Side-chain replacements in a nanobody against ribosomal protein bS6

The target was small ribosomal subunit protein bS6 from an unclassified Hydrogenobaculum.

Target sequence: MSSKHYRAQRMYESVVVFKPTLTEDEYNTKLNEVKDFIAKKGGNIVHEEDWGTKNLAYKISGFGHGRYHFFKIFSTNPQLPNDLDFYYKINEDVIRWLNILSKETNEEKVSQ

Starting nanobody, numbered sequentially along the chain: EVQLVESGGGLVQAGGSLRLSCVASGITIKNRNMAWYRQPPGNERDWVATIYGSTPYYADSVKGRFTVSRDNAKNTLYLQMNSLEPEDTATYYCWDARNLIWGQGTLVTVSS

Backbone model:
């Protein structure tokens, strides 16, 4: 019984890097598609940041820079990071990504 | 002070229906990312449904049977539960993504 509850309430951090050649409208469309996927898989985005365009330490797919976006995601789906890794891997507009378990926890806060 | 108060739980026979309510105060629920979770007896809290703006998402186990919605005028989130099964027995919690706050829960018991 005890080991299963460690995975029930997890906070994940996801950084995704898009091709810099997307227009603002294309970028927003693709970003919304990522958010839709996260929600379909039981992830709930609690915070996000647009980190803008940043230089890469080396070229990826011929690009020297990319457009970074950060998500903090609350979920009880232990497969979420694997599902999101696969989604990013097959997405032609994503050139780099990282999904990790956050040290931050969502301790139970019950409203009064 | 943010408060989420669930109600509408009770004893129902398999095949029956219940509608759960979550009345919010201290926040305005319009366009917020909110969710329902459930905790079966002796088990971990698990995701049921999320509403992003007007778009709902559901766990596979409840798709087609449960509907999440909100009434902005009453500042209330709903979970309509149809075709209930004994496996749906749980304490159901409302959750607000922005403040990371849970309601106190409402017990649903589905008898065979």
């Amino acid at each position: 019984m005890s080991s299963k509850h460690y995975r029930a309430q997890r906070m994940y951090e996801s950084v995704v890097v898009f091709k810099p050649t997307l227009t603002e409208d294309e970028y927003n469309t693709k970003l919304n598609e990522v958010k839709d996927f996260i929600a379909k898989k039981g992830g709930n985005i609690v915070h996000e940041e647009d980190w803008g365009t940043k230089n890469l330490a080396y070229k990826i797919s011929g690009f020297g820079h990319g457009r970074y976006h950060f998500f903090k995601i609350f979920s009880t789906n232990p497969q979420l990071p694997n599902d999101l890794d696969f989604y990013y891997k097959i997405n032609e507009d994503v050139i780099r990504w990282l999904n990790i378990l956050s040290k931050e926890t969502n301790e139970e806060k019950v409203s009064q | 002070e943010v408060q989420l108060v669930e109600s509408g739980g009770g004893l129902v026979q398999a095949g029956g229906s219940l509608r759960l309510s979550c009345v919010a105060s201290g926040i305005t629920i319009k366009n917020r990312n909110m969710a329902w979770y459930r905790q079966p007896p002796g088990n971990e809290r698990d995701w049921v449904a999320t509403i992003y703006g007007s778009t709902p998402y559901y766990a596979d186990s409840v798709k087609g049977r449960f509907t999440v919605s909100r009434d902005n005028a009453k500042n209330t989130l709903y979970l309509q539960m149809n075709s209930l099964e004994p496996e749906d027995t749980a304490t159901y919690y409302c959750w607000d993504a922005r403040n990371l706050i849970w309601g106190q829960g409402t017990l649903v018991t589905v008898s065979s």

All structures and outcomes here were computed rather than measured, with the effect of each replacement judged from a predicted complex.

Trial 1. Tyrosine 57 to alanine was tried in the binder's CDR2. The tyrosine hydrogen-bonded to Asp36 of the target and lay against Asp36, Ala39 and Lys40, all helical residues. The prediction was greatly impaired binding, so the starting sequence remained the working design. No reliable complex emerged, probably because a methyl group could supply neither the ring's surface nor its hydroxyl.

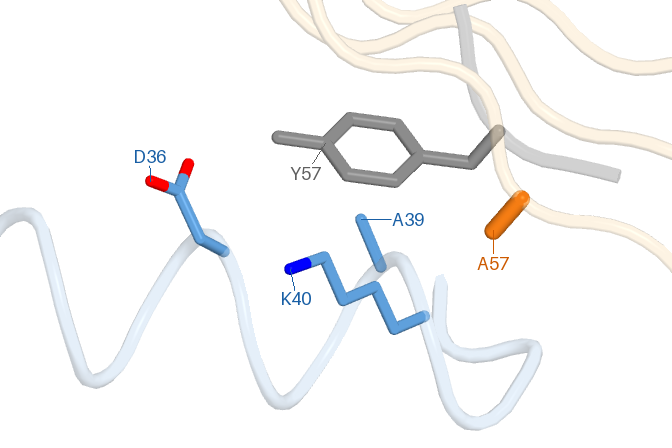
Tyrosine 57 to alanine beside target Asp36, Ala39 and Lys40, with the old side chain gray, the new one orange and target residues blue. Only one of the repeated predictions is pictured each time, with dashes for its possible hydrogen bonds; the description keeps to bonds found in a majority of the models.

Trial 2. Alanine 35 to methionine lengthened a CDR1 residue that only grazed the target's Asn44. In the model, this variant seemed to bind far less strongly than the working design, and it was dropped. Its placement on the target was uncertain. A long side chain may have crowded the interface or disturbed the nanobody's own packing.

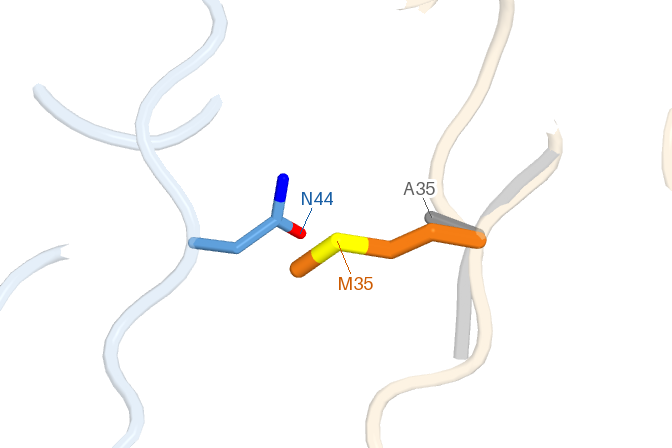
Alanine 35 to methionine near target Asn44, overlaid on the earlier pose.

Trial 3. Leucine 100 to aspartate altered CDR3, where the leucine rested against target Met11, Val46 and Asn106. Modeling suggested that the binder lost much of its affinity, and leucine was kept. There was no dependable pose to inspect, but a short, charged side chain would probably be costly to bury against methionine and valine.

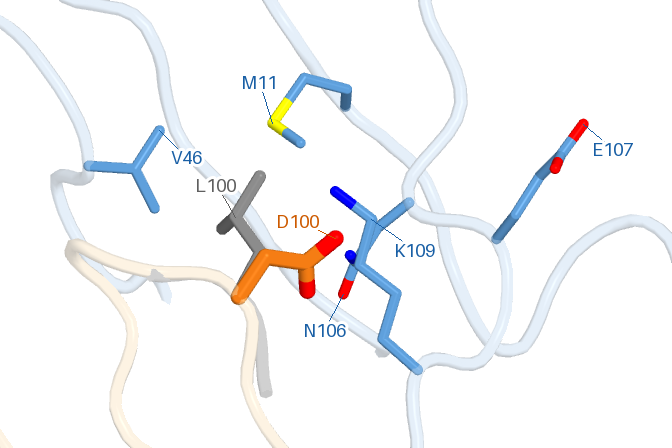
Leucine 100 to aspartate near target Met11, Val46 and Asn106, overlaid on the earlier pose.

Trial 4. Asparagine 33 to lysine was combined with tyrosine 57 to serine. The binder's Asn33, in CDR1, brushed target Ile45, while its Tyr57 held the helix around Asp36. The predicted interface was plausibly much less stable, and neither replacement was kept. The binder found no well-defined position. Serine has a hydroxyl but lacks tyrosine's reach, although the lysine could also have contributed.

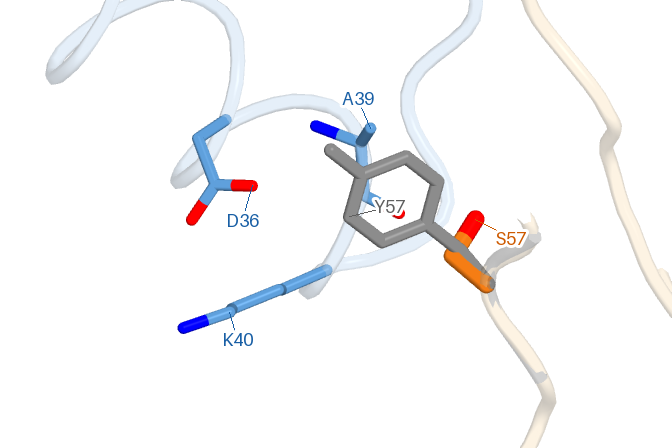
Tyrosine 57 to serine beside target Asp36, Ala39 and Lys40, overlaid on the earlier pose.

Trial 5. Tyrosine 57 to glutamate was paired with tryptophan 95 to methionine. The tyrosine bonded to target Asp36, and the CDR3 tryptophan covered target strand residues Asn44, Val46 and Phe74 while hydrogen-bonding to Asn106. With both replacements in place, the binder fell far short of the working design in the prediction and was set aside. No trustworthy arrangement was found. Glutamate might have repelled Asp36, and methionine lacked tryptophan's broad face, but their effects could not be separated.

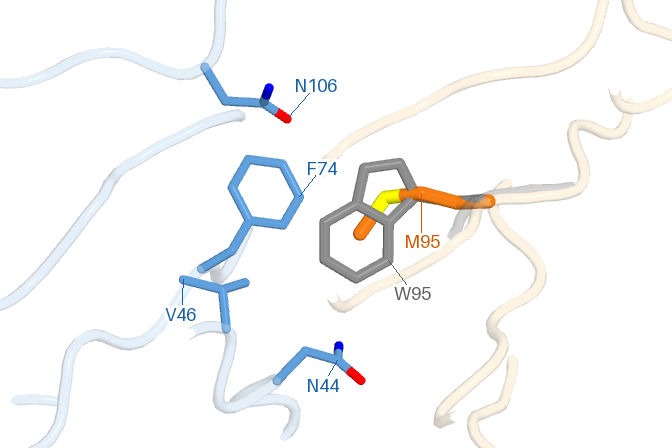
Tryptophan 95 to methionine near target Asn44, Val46, Phe74 and Asn106, overlaid on the earlier pose.

Trial 6. Alanine 35 to leucine accompanied tyrosine 57 to alanine, changing the binder's light touch on target Asn44 and its ring against the target helix. The model indicated severely impaired binding, and the pair was discarded. The docking was again unresolved. Alanine at position 57 had done as much alone, so leucine evidently offered no rescue, and its own effect remained unknown.

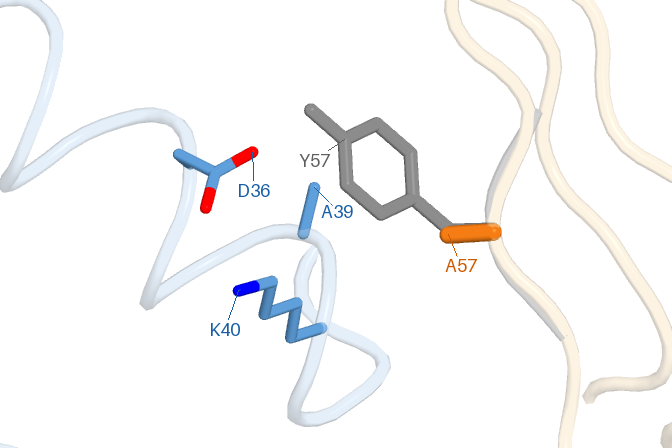
Tyrosine 57 to alanine beside target Asp36, Ala39 and Lys40, overlaid on the earlier pose.

Trial 7. Tyrosine 57 to aspartate came with tryptophan 95 to tyrosine. The original rings lay on the target's helix and strands, respectively. This variant appeared in the prediction to bind much less strongly than the working design, which stayed unchanged. Without a credible pose, it was unclear whether a smaller aromatic could serve at binder position 95, since placing an acid near target Asp36 might have explained the whole loss.

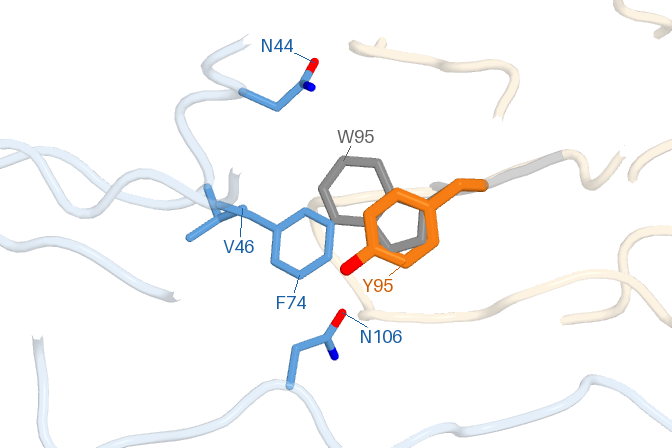
Tryptophan 95 to tyrosine near target Asn44, Val46, Phe74 and Asn106, overlaid on the earlier pose.

Trial 8. Tyrosine 57 to serine was made alone, at the binder's contact with target Asp36, Ala39 and Lys40. Modeling suggested a large loss of affinity, and tyrosine stayed. The complex could not be placed reliably, so serine was sufficient to account for the result of trial 4. A hydroxyl apparently needed the ring to carry it to Asp36 and fill the intervening space.

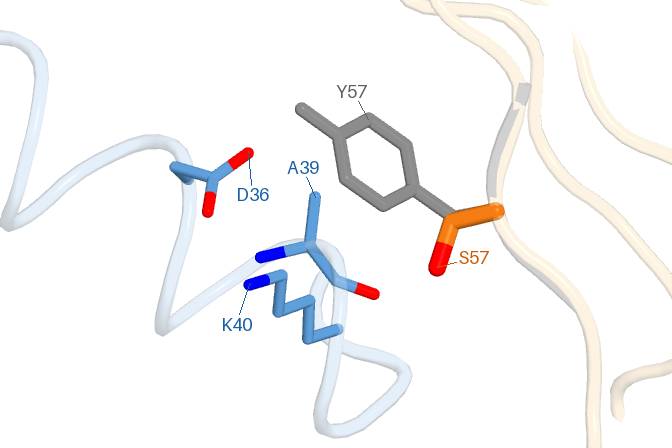
Tyrosine 57 to serine, as a single replacement, beside target Asp36, Ala39 and Lys40 on the earlier pose.

Trial 9. Tyrosine 52 to arginine changed another CDR2 residue. This tyrosine leaned on target Ala39 and hydrogen-bonded to the backbone of Gly43 and Ile45. The modeled interface was plausibly much more stable, and the variant became the working design. Arginine gave up those contacts, lying instead along target Lys35 and forming a salt bridge with Asp36. Its long, positively charged side chain probably suited the helix by complementing an acid that the binder's Tyr57 already engaged.

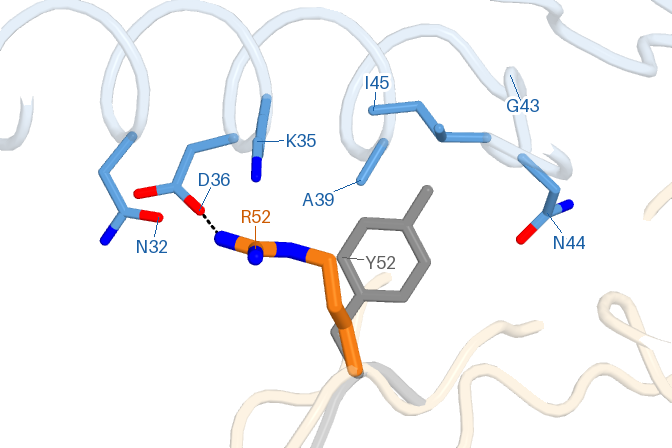
Tyrosine 52 to arginine among target Asn32, Lys35, Asp36, Ala39, Gly43 and Ile45.

Trial 10. Tyrosine 57 to histidine was tried with Arg52 now present in the binder. The tyrosine still bonded to target Asp36 and covered the neighboring helix surface. With histidine in place, the binder was predicted to underperform the working design by a wide margin, and it was not retained. Histidine kept the packing against Asp36, Ala39 and Lys40 but lost the hydrogen bond, while Arg52 gained one to target Asn32. The shorter ring probably could not reach the carboxylate, suggesting that packing alone was insufficient.

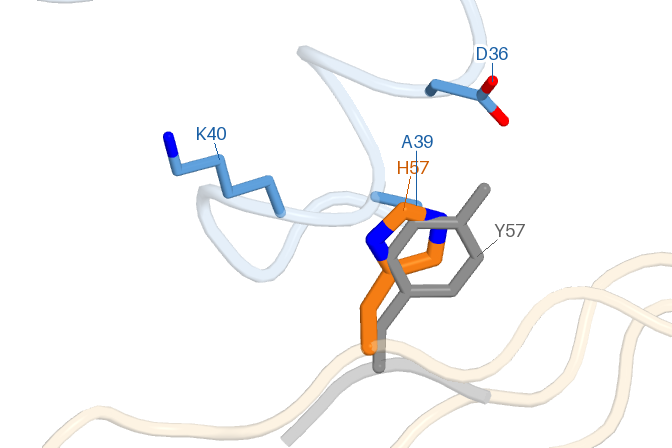
Tyrosine 57 to histidine beside target Asp36, Ala39 and Lys40.

Trial 11. Arginine 52 to phenylalanine replaced the side chain that ran along target Lys35 and paired with Asp36. The computed result was sharply impaired binding, so arginine stayed. Phenylalanine still touched Lys35 but could form no salt bridge. This supported the inference that arginine's advantage came from its charged tip more than from its bulk.

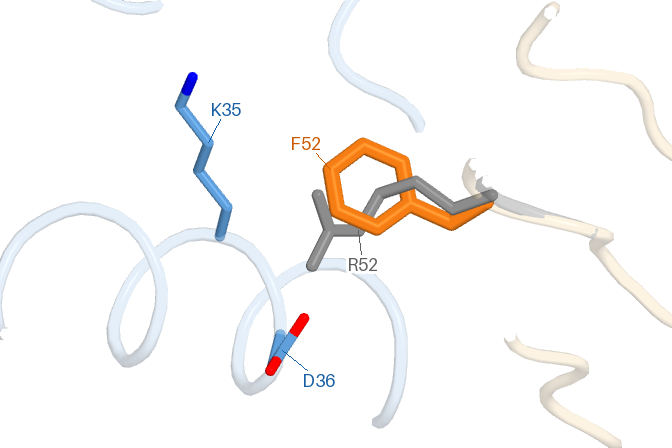
Arginine 52 to phenylalanine near target Lys35 and Asp36, with the old binder overlaid on the new pose.

Trial 12. Arginine 52 to aspartate was combined with leucine 100 to tyrosine. The arginine paired with target Asp36, and the leucine now contacted target Val46 and Asn106. The variant seemed, by prediction, to bind far more weakly than the working design and was dropped. No convincing complex was obtained. Reversing the charge beside Asp36 was a likely cause, although the bulky tyrosine might also have fitted poorly.

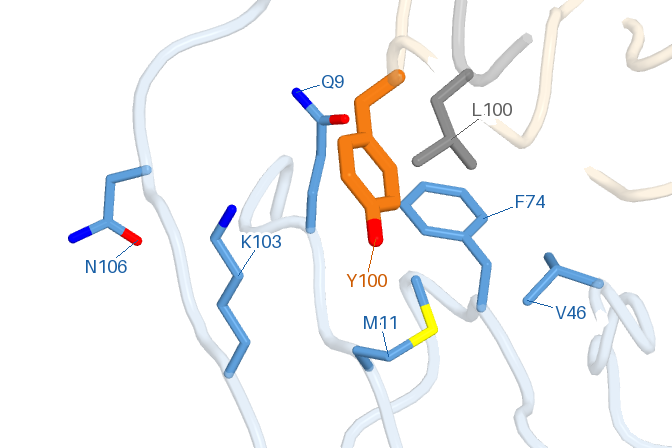
Leucine 100 to tyrosine near target Met11, Val46, Phe74 and Asn106.

Trial 13. Arginine 52 to glycine and tyrosine 57 to alanine shortened the CDR2 side chains that converged on target Asp36. Modeling suggested that affinity fell steeply, and neither was carried forward. The binding mode was left undefined, presumably because the loop had little left with which to grip the helix. The share owed to each replacement was unknown.

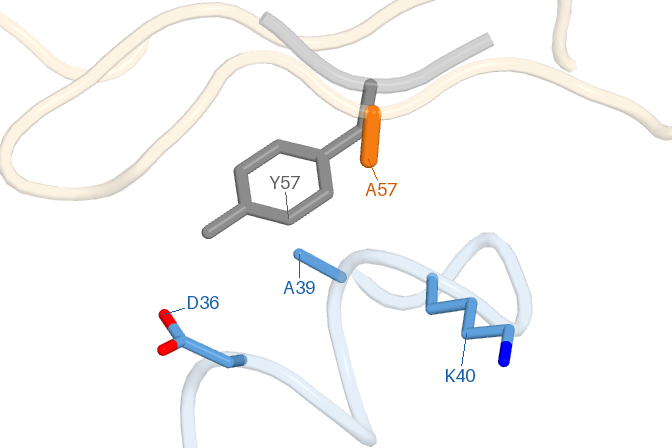
Tyrosine 57 to alanine near target Asp36, Ala39 and Lys40.

Trial 14. Tyrosine 57 to glutamine was paired with isoleucine 101 to tyrosine. The binder's Tyr57 met the helix at Asp36, while its Ile101, in CDR3, rested on Ser111 near the target's C-terminus. The computed interface was plausibly far less stable, and the pair was rejected. No secure pose was predicted. Glutamine can donate hydrogen bonds but lacks an aromatic face, which could have explained the loss. Position 101 could not be judged separately.

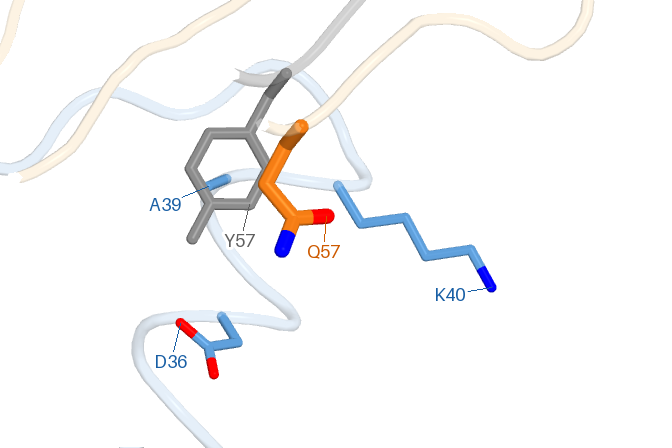
Tyrosine 57 to glutamine beside target Asp36, Ala39 and Lys40.

Trial 15. Alanine 97 to aspartate changed a CDR3 residue at the fringe of target Ile45 and Val46. With aspartate in place, the binder underperformed the working design in the model, though less drastically than in the preceding trial, and alanine was kept. Aspartate made the same marginal contacts, so these did not explain the decline. An unpaired charge beside a nonpolar stretch of strand may have been unfavorable.

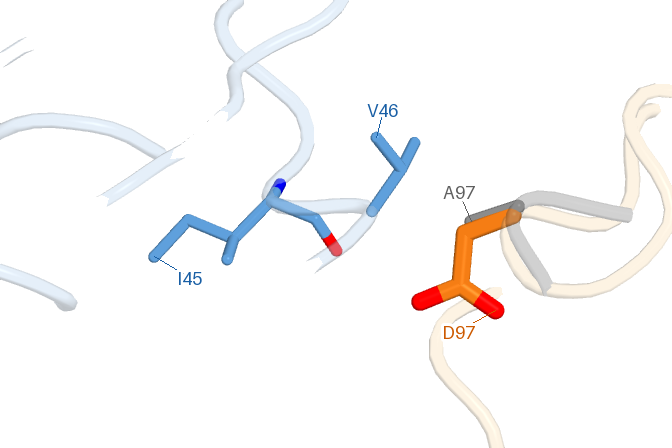
Alanine 97 to aspartate near target Ile45 and Val46.

Trial 16. Leucine 100 to glutamine revisited the CDR3 residue lying against target Val46 and Asn106. The model indicated improved binding, and this variant became the working design. Glutamine kept the contact with Val46 and lost that with Asn106, so the contacts gave no clear reason for the gain. A neutral amide might have suited a partly exposed site, offering polarity without the charge and short reach of the aspartate in trial 3.

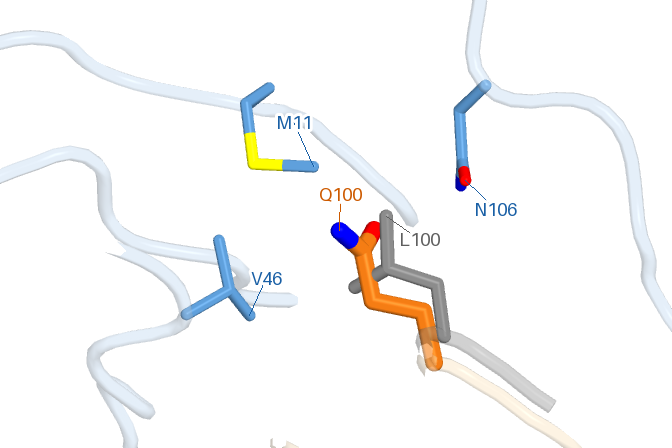
Leucine 100 to glutamine near target Met11, Val46 and Asn106.

Trial 17. Alanine 97 to proline and asparagine 99 to serine were made together in CDR3. The alanine skimmed target Ile45 and Val46, and the asparagine scarcely reached target Lys109. In the prediction, the variant seemed to bind more strongly than the working design, and both replacements were kept. Proline packed against target Asn44, serine remained marginal to Lys109, and the binder's Arg52 gained a hydrogen bond to the backbone of target Asn32. Proline may have stiffened the loop while adding contact, but neither replacement could be credited alone.

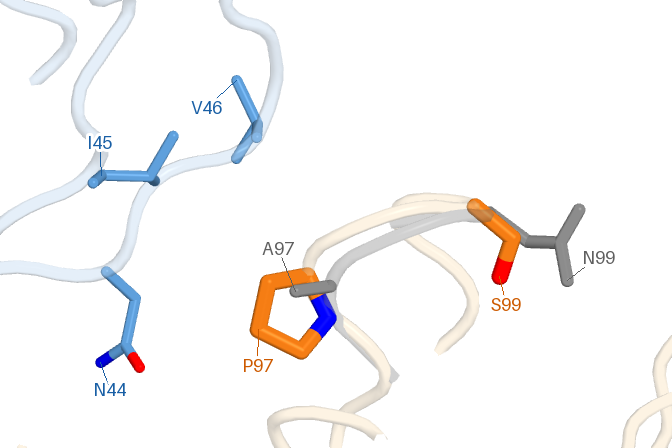
Alanine 97 to proline and asparagine 99 to serine, with target Asn44, Ile45 and Val46.

The best design overall carried Arg52, Pro97, Ser99 and Gln100. It had a confidently modeled interface and was predicted to bind far better than the starting nanobody.

Final sequence: EVQLVESGGGLVQAGGSLRLSCVASGITIKNRNMAWYRQPPGNERDWVATIRGSTPYYADSVKGRFTVSRDNAKNTLYLQMNSLEPEDTATYYCWDPRSQIWGQGTLVTVSS

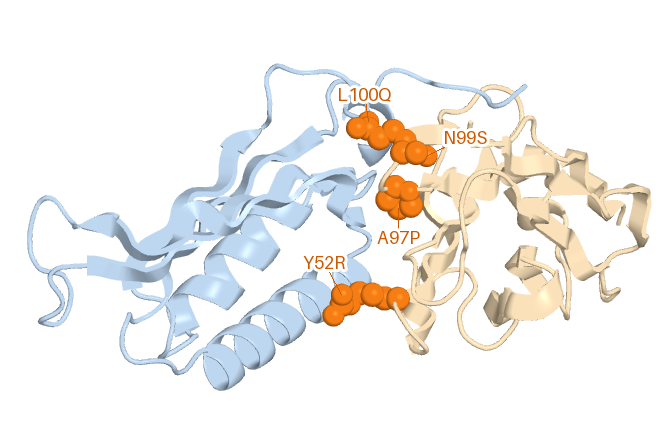
The final complex, with the target pale blue, the binder pale orange and the side chains that differ from the start as orange spheres.

The predictions favored, above all, a binder that engaged target Asp36 through both a positive charge and a hydroxyl carried on a ring. Arginine at binder position 52 supplied the salt bridge, lay along Lys35 and hydrogen-bonded to Asn32. Tyrosine at position 57 supplied the hydroxyl and covered Ala39 and Lys40. Every variant that lacked this tyrosine fared far worse in the model.

On the target's strands, the favored binder laid Trp95 across Asn44, Val46 and Phe74, although this tryptophan was never replaced alone. Nearby, neutral glutamine was preferred at binder position 100, and Pro97 with Ser99 was favored as a pair. Framework residues, left untested, completed the modeled interface. The binder's Tyr37 and Thr50 (the latter in CDR2) hydrogen-bonded to target Asn44, its Glu44 and Arg45 formed salt bridges with target Arg10 and Glu108, and its Trp102 packed on Phe74 while making backbone hydrogen bonds with Lys109 and Ser111.

The predictions argued against giving up either partner of target Asp36, against a long side chain such as methionine at binder position 35, and against aspartate at binder positions 97 and 100, beside the target's nonpolar Val46. Acids at positions 52 and 57 also looked unfavorable, though they were tried only alongside other replacements.